# Reshaping a nanobody for a sugar transporter subunit

The starting design was a 122-residue nanobody set against subunit IIA of a PTS sugar transporter from Lachnospiraceae. None of these binders was made or tested; all structures and outcomes are computed predictions.

Target sequence: MNLSEIFNENAIAVDIPADSKMKALEYLTDLLYKDQAIGDESEFLKDVLIREGEGQTGIGDGIAIPHGKSGTVRKDCIAFGKLKQPVTWESVDGKPVSVIFLFAVNKTTDADNHLRMMAMVARSLADEEICRRIKEVATKEDVFAVINEITAAMGIPAVN

Starting nanobody: QVQLQESGGGLVQAGGSLRLSCAASGTIFNIFAMGWYRQAPGKEREFVATISPGGFKRYADSVKGRFTISRDNAKNTVYLQMNSLKPEDTAVYYCAVITLELGDTLILKFYWGQGTQVTVSS

A model of the two together, with the target as the first chain:
């Protein structure tokens, strides 16, 4: 399974002018809506915020992995955003966030398939080189290059 | 269940050194990072340092250059070498294991030790 099959290429943005966590989530949610990956922006955003209340999604070093498990999701996918400036976000290292992987998952999605891929993405972001490169992306093409490296690194299945 | 046992705390003069150890026991899957947090009286628990399974080390700005985190995978133990200690480093130091767990969504879950007191006198 290729990780690029769940990355929503139409929901990849760099230089996002959001100046808060909420505005960043709204921006990425709007991209998913315009791509028809979700049916209702308000419903999806509400579900993302419910998940945010269950525990922090900042994994450290300026990176966050928020999730929306929602009935309004039409296609399970990952949206990517890099902000112009870091924003306050609940993170394991207390640092602000500028890089966001927003996970959109339908409520009926089998957790074994898509959540495993999301876990593999999250685990790859513990790798120093991948973390460094994703923070340096400046174009959509840069993002794809890092996604392809994540895909290559995930050649070994996650063990549960 | 995961159990974490810290050791190595104590009283030390400013400019001195201490080494903290944390041994992890039990079955631990999906480790994202292991590390140290600290809590001074009247303050919230704050990040100090973590190390990923692949050896990626992260530090709070306030300790960078003075503290070194390391891991002995064979003993399932993480260490924090604390040099050039300052009175501001006085706190209870907690060992942490951070996992990525699958439930309805991905969850970063913390497992905590009981803490070890570090006191730095001026």
């Amino acid at each position: 399974m290729n990780l690029s099959e769940i990355f929503n290429e139409n929901a990849i943005a760099v230089d996002i002018p959001a100046d808060s966590k909420m505005k960043a989530l709204e921006y990425l949610t709007d991209l998913l809506y315009k791509d028809q990956a979700i049916g209702d922006e308000s419903e999806f955003l509400k579900d993302v915020l419910i998940r945010e209340g269950e525990g922090q999604t900042g994994i450290g070093d300026g990176i966050a992995i928020p999730h929306g498990k929602s009935g309004t999701v039409r296609k399970d996918c990952i949206a990517f955003g890099k902000l112009k400036q870091p924003v306050t976000w609940e993170s394991v290292d207390g640092k602000p966030v500028s890089v966001i992987f927003l996970f959109a998952v339908n409520k009926t999605t089998d957790a074994d398939n898509h959540l495993r891929m999301m876990a593999m993405v999250a685990r790859s972001l513990a790798d120093e080189e991948i973390c460094r490169r994703i923070k340096e992306v400046a174009t959509k093409e840069d993002v794809f290059a890092v996604i392809n490296e994540i895909t290559a690194a995930m050649g070994i299945p996650a063990v549960n | 269940q995961v159990q974490l046992q810290e050791s190595g705390g104590g009283l030390v003069q400013a400019g001195g050194s201490l080494r903290l150890s944390c041994a992890a026991s039990g079955t631990i899957f999906n480790i994202f990072a292991m590390g140290w947090y600290r809590q001074a009286p009247g303050k919230e628990r704050e990040f100090v340092a973590t190390i990923s399974p692949g050896g990626f080390k992260r530090y709070a700005d306030s300790v960078k250059g003075r503290f070194t985190i390391s891991r002995d995978n064979a003993k399932n133990t993480v260490y924090l070498q604390m040099n050039s200690l300052k009175p501001e480093d006085t706190a209870v130091y907690y060992c942490a294991v951070i996992t990525l767990e699958l439930g309805d969504t991905l969850i970063l879950k913390f497992y905590w030790g009981q803490g070890t007191q570090v006191t730095v006198s001026s």

Residues are numbered sequentially along each chain, without an antibody numbering scheme.

The nanobody's CDR3 loop laid L100, L102 and L106 along the target helix that carries L115, A119, A122 and R123, while its T105 hydrogen-bonded to target R51. In CDR1, N30 met target R123, and F32 rested on target I59 and A126. In CDR2, F56 lay against target E128 and C131. Framework residues Y37 and F47 reached a target loop at V92 and D93.

## Round 1: R58N

According to the structural model, R58N increased binding. In CDR2, the arginine had simply leaned on target D61. Asparagine kept that contact and hydrogen-bonded to target D93 and K95, while the backbone of binder Y59 also bonded to K95. An amide can both donate and accept hydrogen bonds, which probably suited this loop of mixed charges. The replacement was kept.

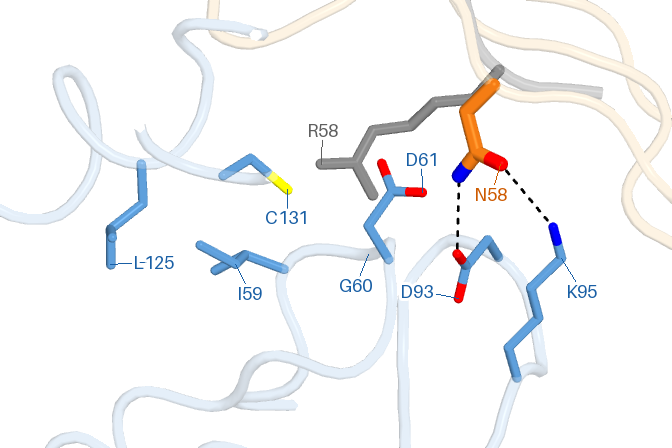
R58N near target D61, D93 and K95, with the old side chain gray, the new one orange and target residues blue. Only one of the repeated predictions is pictured each time, with dashes for its possible hydrogen bonds; a bond that most other predictions lack is treated as absent in the text.

## Round 2: N30E, N58H and L100D

With N30E, N58H and L100D, predicted binding deteriorated sharply against the best design so far. The variant could not be placed reliably, so its contacts were unknown. It gave up the amide that bonded to target D93 and K95, and put a charge where leucine had touched target A119 and R123. Either could have hurt, and the set was dropped.

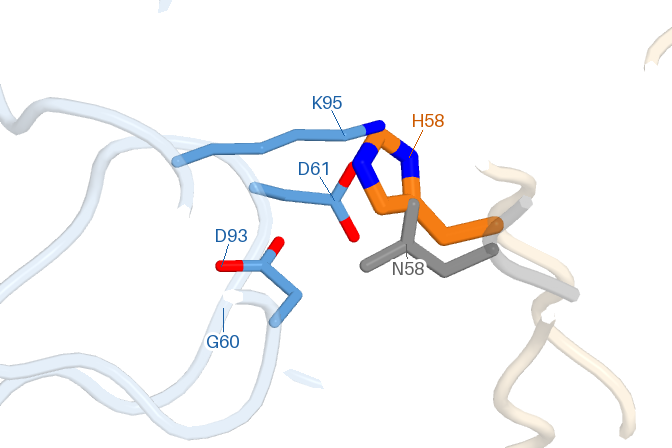
N58H, with the variant laid onto the earlier design's pose, near target D61, D93 and K95.

## Round 3: N30W, T105V and L106Q

For N30W, T105V and L106Q, the predicted outcome was a large loss of affinity. Again no dependable pose emerged, leaving only chemical guesses. Valine lacks the hydroxyl that threonine could offer target R51, glutamine is polar where leucine had nestled against target H67, M118 and A119, and tryptophan added bulk to CDR1.

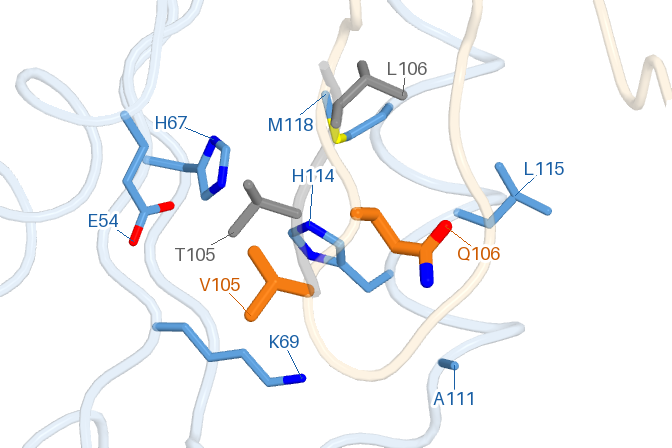
L106Q and T105V with target H67, K69, L115 and M118.

## Round 4: F29S, N30D and D104G

Together, F29S, N30D and D104G were predicted to make the binder superior to the best design so far. N30 had by now only grazed target R123, whereas aspartate settled against it in a salt bridge. Position 29 had no lasting contact either way, and position 104 only brushed target K69 and L115. The charge pair seemed the likeliest explanation, though this round did not isolate it. All three were carried forward.

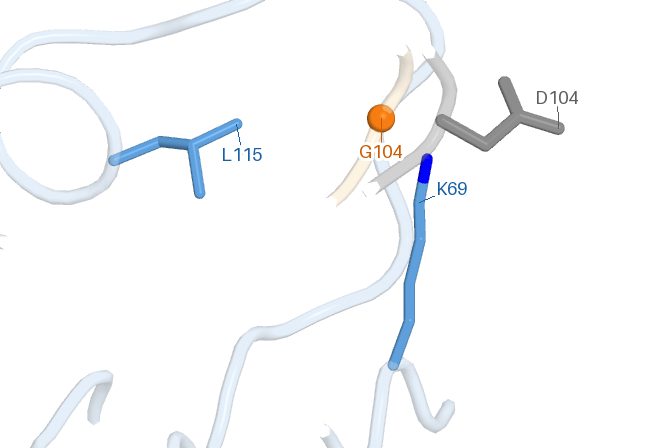
D104G beside target K69 and L115.

## Round 5: D30E, F56E and Y59V

The computed effect of D30E, F56E and Y59V was strongly unfavorable for binding. The F56 ring had covered target D61, A126, E128 and C131. Glutamate bonded to the backbone of E128 but brought negative charge close to D61. Meanwhile, binder E30 lost the salt bridge to target R123, and V59 lost the backbone bond to target K95. Any of these may have contributed.

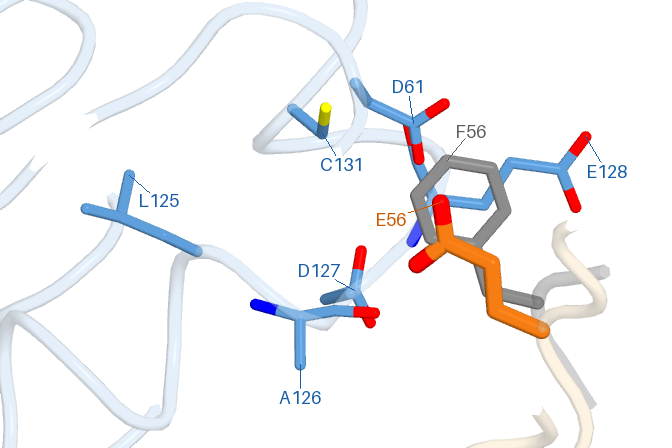
F56E among target D61, A126, E128 and C131.

## Round 6: I98M, L102I and L106Y

In the prediction, I98M, L102I and L106Y appeared to impair binding severely. L106 had sat among target I65, H67, F103, M118 and A119, its backbone bonded to R51 and H67. Tyrosine lay against target R51 and E54 instead, without those bonds, suggesting it was too large for the pocket. M98 still touched target V92, and position 102 shifted from target L115 to A119.

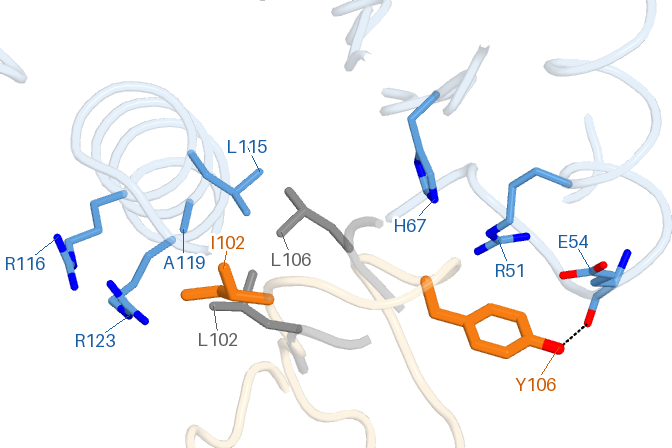
L106Y and L102I with target R51, E54, H67, L115 and A119.

## Round 7: Y59T

According to the model, Y59T left binding about the same. Both residues bonded to target K95 through their backbone, which probably explains why the ring was dispensable. The best design so far retained Y59.

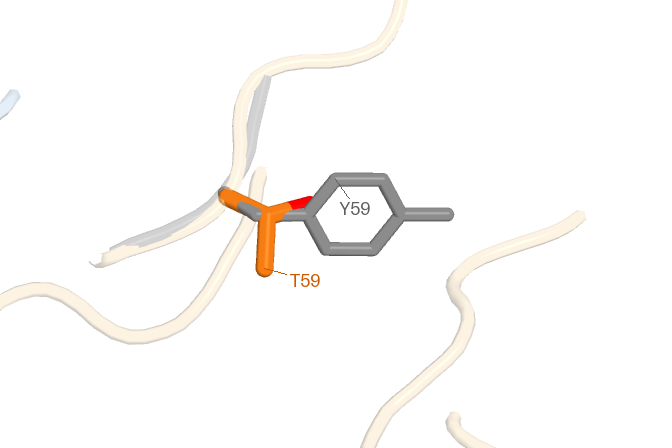
Y59T, with no target residue near enough to be drawn.

## Round 8: Y59N, L100F and L106M

For the variant with Y59N, L100F and L106M, expected binding deteriorated greatly. N59 preserved the backbone bond to target K95, and both CDR3 replacements still touched the target helix. However, F100 lost the backbone bond to target R123, and both M106 and its neighbor T105 lost their bonds to target R51. Staying hydrophobic was apparently not enough, perhaps because side-chain shape helped position the loop.

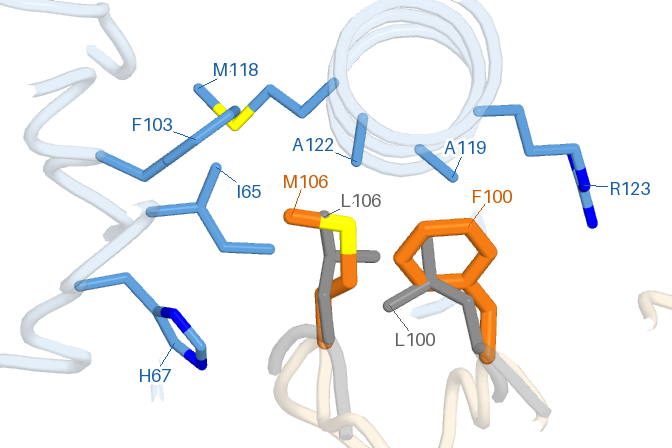
L106M and L100F against target H67, F103, A119, A122 and R123.

## Round 9: D30S

The predicted result of D30S was a loss of affinity. Serine, short and neutral, hardly reached target R123, and the salt bridge vanished. This lone replacement supported the idea that aspartate had contributed in round 4.

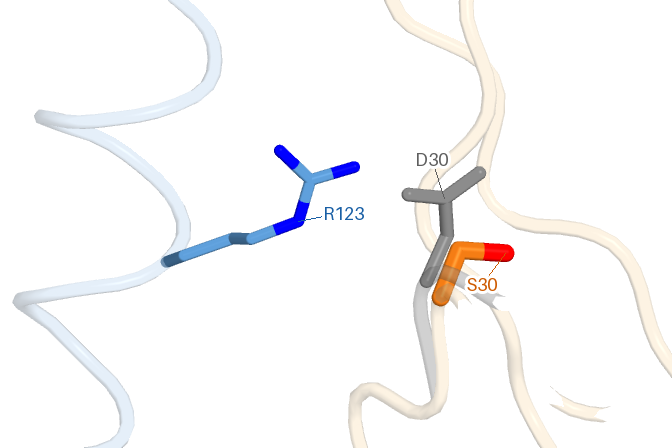
D30S next to target R123.

## Round 10: S52F

S52F was predicted to make the binder inferior to the best design so far. This CDR2 serine had hydrogen-bonded to the backbone of target A126. Phenylalanine touched A126 but could not supply that bond. Its bulk may also have nudged the binder, since L100 slipped from target A122 toward A119.

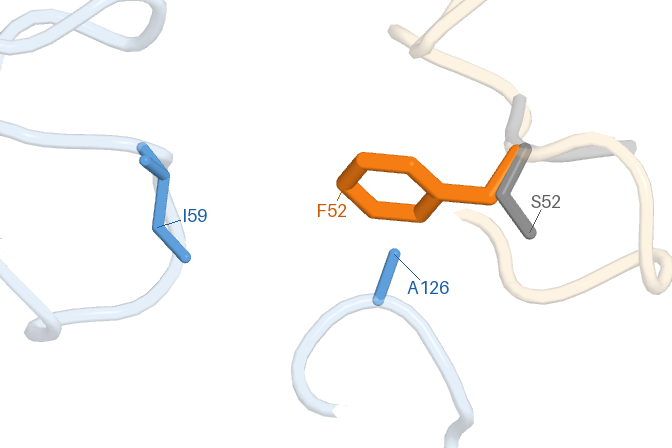
S52F beside target I59 and A126.

## Round 11: D30E, F56S and Y59D

D30E, F56S and Y59D had a highly unfavorable effect on modelled binding. This time E30 kept the salt bridge to target R123, and D59 kept the backbone bond to target K95. S56 bonded to the target backbone at A126 and E128 but gave up the ring's contacts with D61 and C131. Binder L106 also lost its packing against target H67 and F103. As in round 5, new hydrogen bonds seemed a poor trade for the ring, although neither round changed it alone.

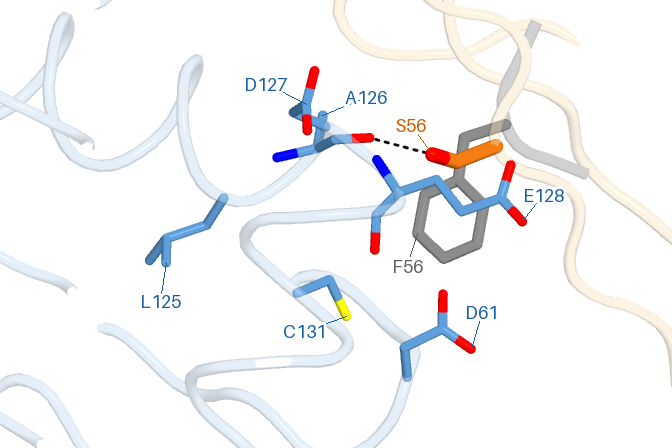
F56S among target D61, A126, E128 and C131.

## Round 12: L102I, I107R and L108I

L102I, I107R and L108I appeared to improve binding in the model. I102 spread from target L115 to R116 and A119 as well, and I108 added target Q56 and V92 to T57 and I59. Where I107 had only skimmed target R51, arginine lay against it and formed a salt bridge with target E54. Broader packing and the new charge pair may have outweighed repulsion between the arginines. All three CDR3 replacements were carried forward.

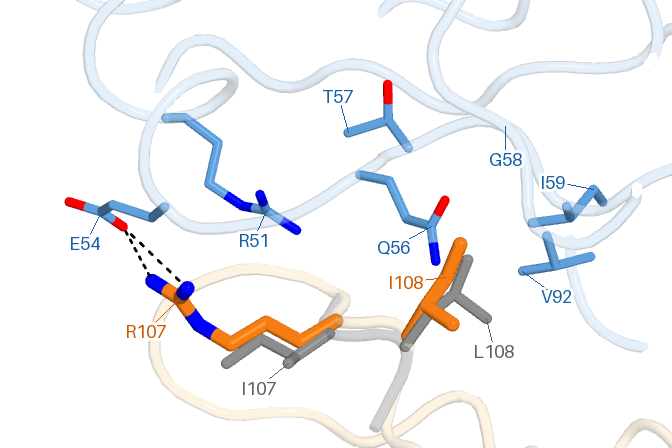
L108I and I107R with target R51, E54, Q56, I59 and V92.

## Round 13: L100S

According to the model, L100S greatly decreased binding. Leucine had pressed on target A122 and R123, its backbone bonded to R123, but serine held no stable contact. Binder F32 and I102 lost contacts too, suggesting that this leucine helped seat both CDR1 and CDR3 on the target.

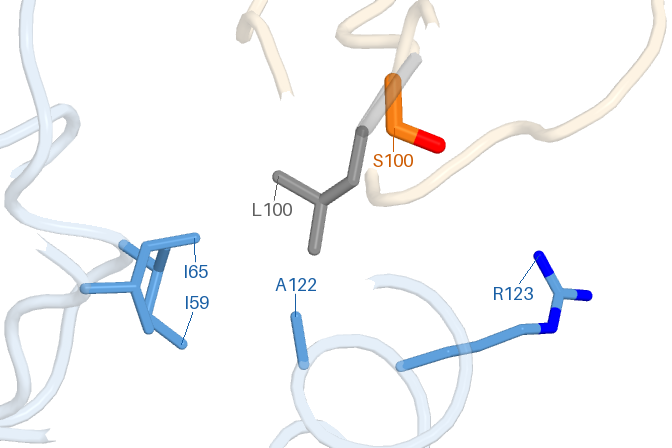
L100S near target I59, I65, A122 and R123.

## Round 14: I102T

With I102T, predicted binding deteriorated. Threonine kept target L115 but let go of R116 and A119, and binder L106 lost its backbone bond to target H67. Threonine branches like isoleucine, so its smaller size or greater polarity was the likely problem.

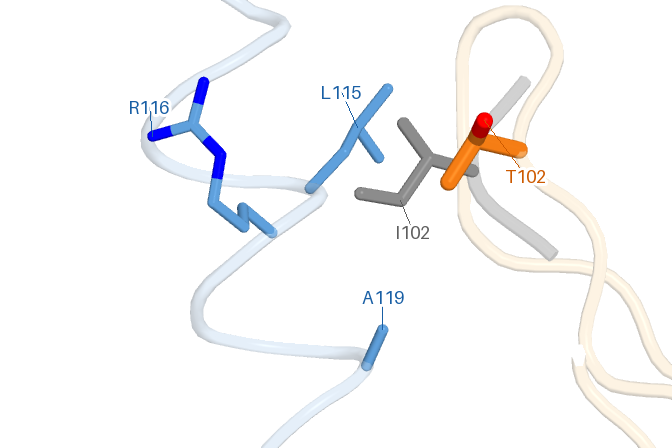
I102T against target L115, R116 and A119.

## Round 15: F56Y, N58Q and R107M

For F56Y, N58Q and R107M, the prediction was a loss of affinity. Tyrosine retained the ring's contacts and added a hydrogen bond to target D61. But glutamine, one carbon longer than asparagine, lost the bonds to target D93 and K95, and methionine gave up the salt bridge to target E54. Those losses plausibly outweighed the new bond.

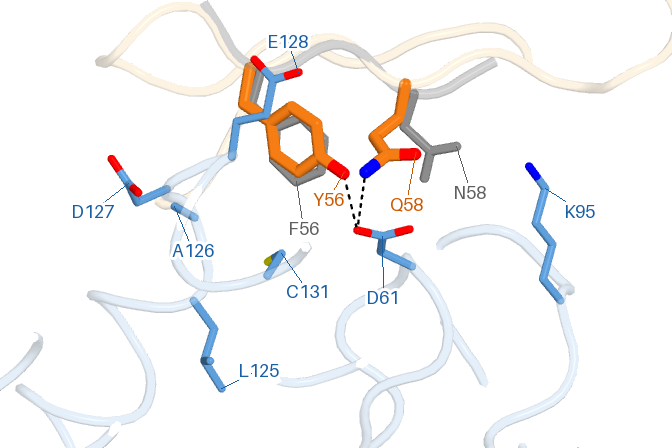
F56Y and N58Q near target D61, K95, E128 and C131.

## The final design

The best design overall came from round 12 and was predicted to bind far better than the start. It carried F29S, N30D, R58N, L102I, D104G, I107R and L108I.

Final sequence: QVQLQESGGGLVQAGGSLRLSCAASGTISDIFAMGWYRQAPGKEREFVATISPGGFKNYADSVKGRFTISRDNAKNTVYLQMNSLKPEDTAVYYCAVITLEIGGTLRIKFYWGQGTQVTVSS

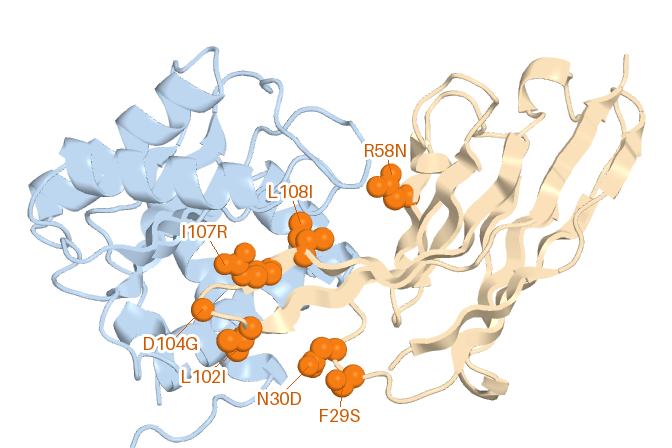
The whole final complex, with the target pale blue, the binder pale orange and side chains that differ from the start as orange spheres.

## What this target wants

The predictions favored branched, nonpolar side chains in CDR3: L100 on target A122 and R123, I102 along L115 to A119, L106 beside I65 and H67, and I108 between I59 and V92. Hydrogen bonds from binder T105 and L106 to target R51 accompanied that packing. In CDR2, an aromatic ring at 56 appeared to suit the patch around target D61 and C131.

Around this core, they favored well-placed polar groups: D30 for target R123, S52 for the backbone of A126, N58 for D93 and K95, and possibly R107 for E54. Single replacements supported the choices at binder positions 30, 52, 58, 100 and 102, while the rest relied on grouped changes. Position 59, which bonded through its backbone, tolerated threonine.

The predictions argued against small polar residues at 100 and 102 and a bulky ring at 52. Less directly, they discouraged replacing L106, lengthening N58, or trading the ring at 56 for a small or acidic side chain.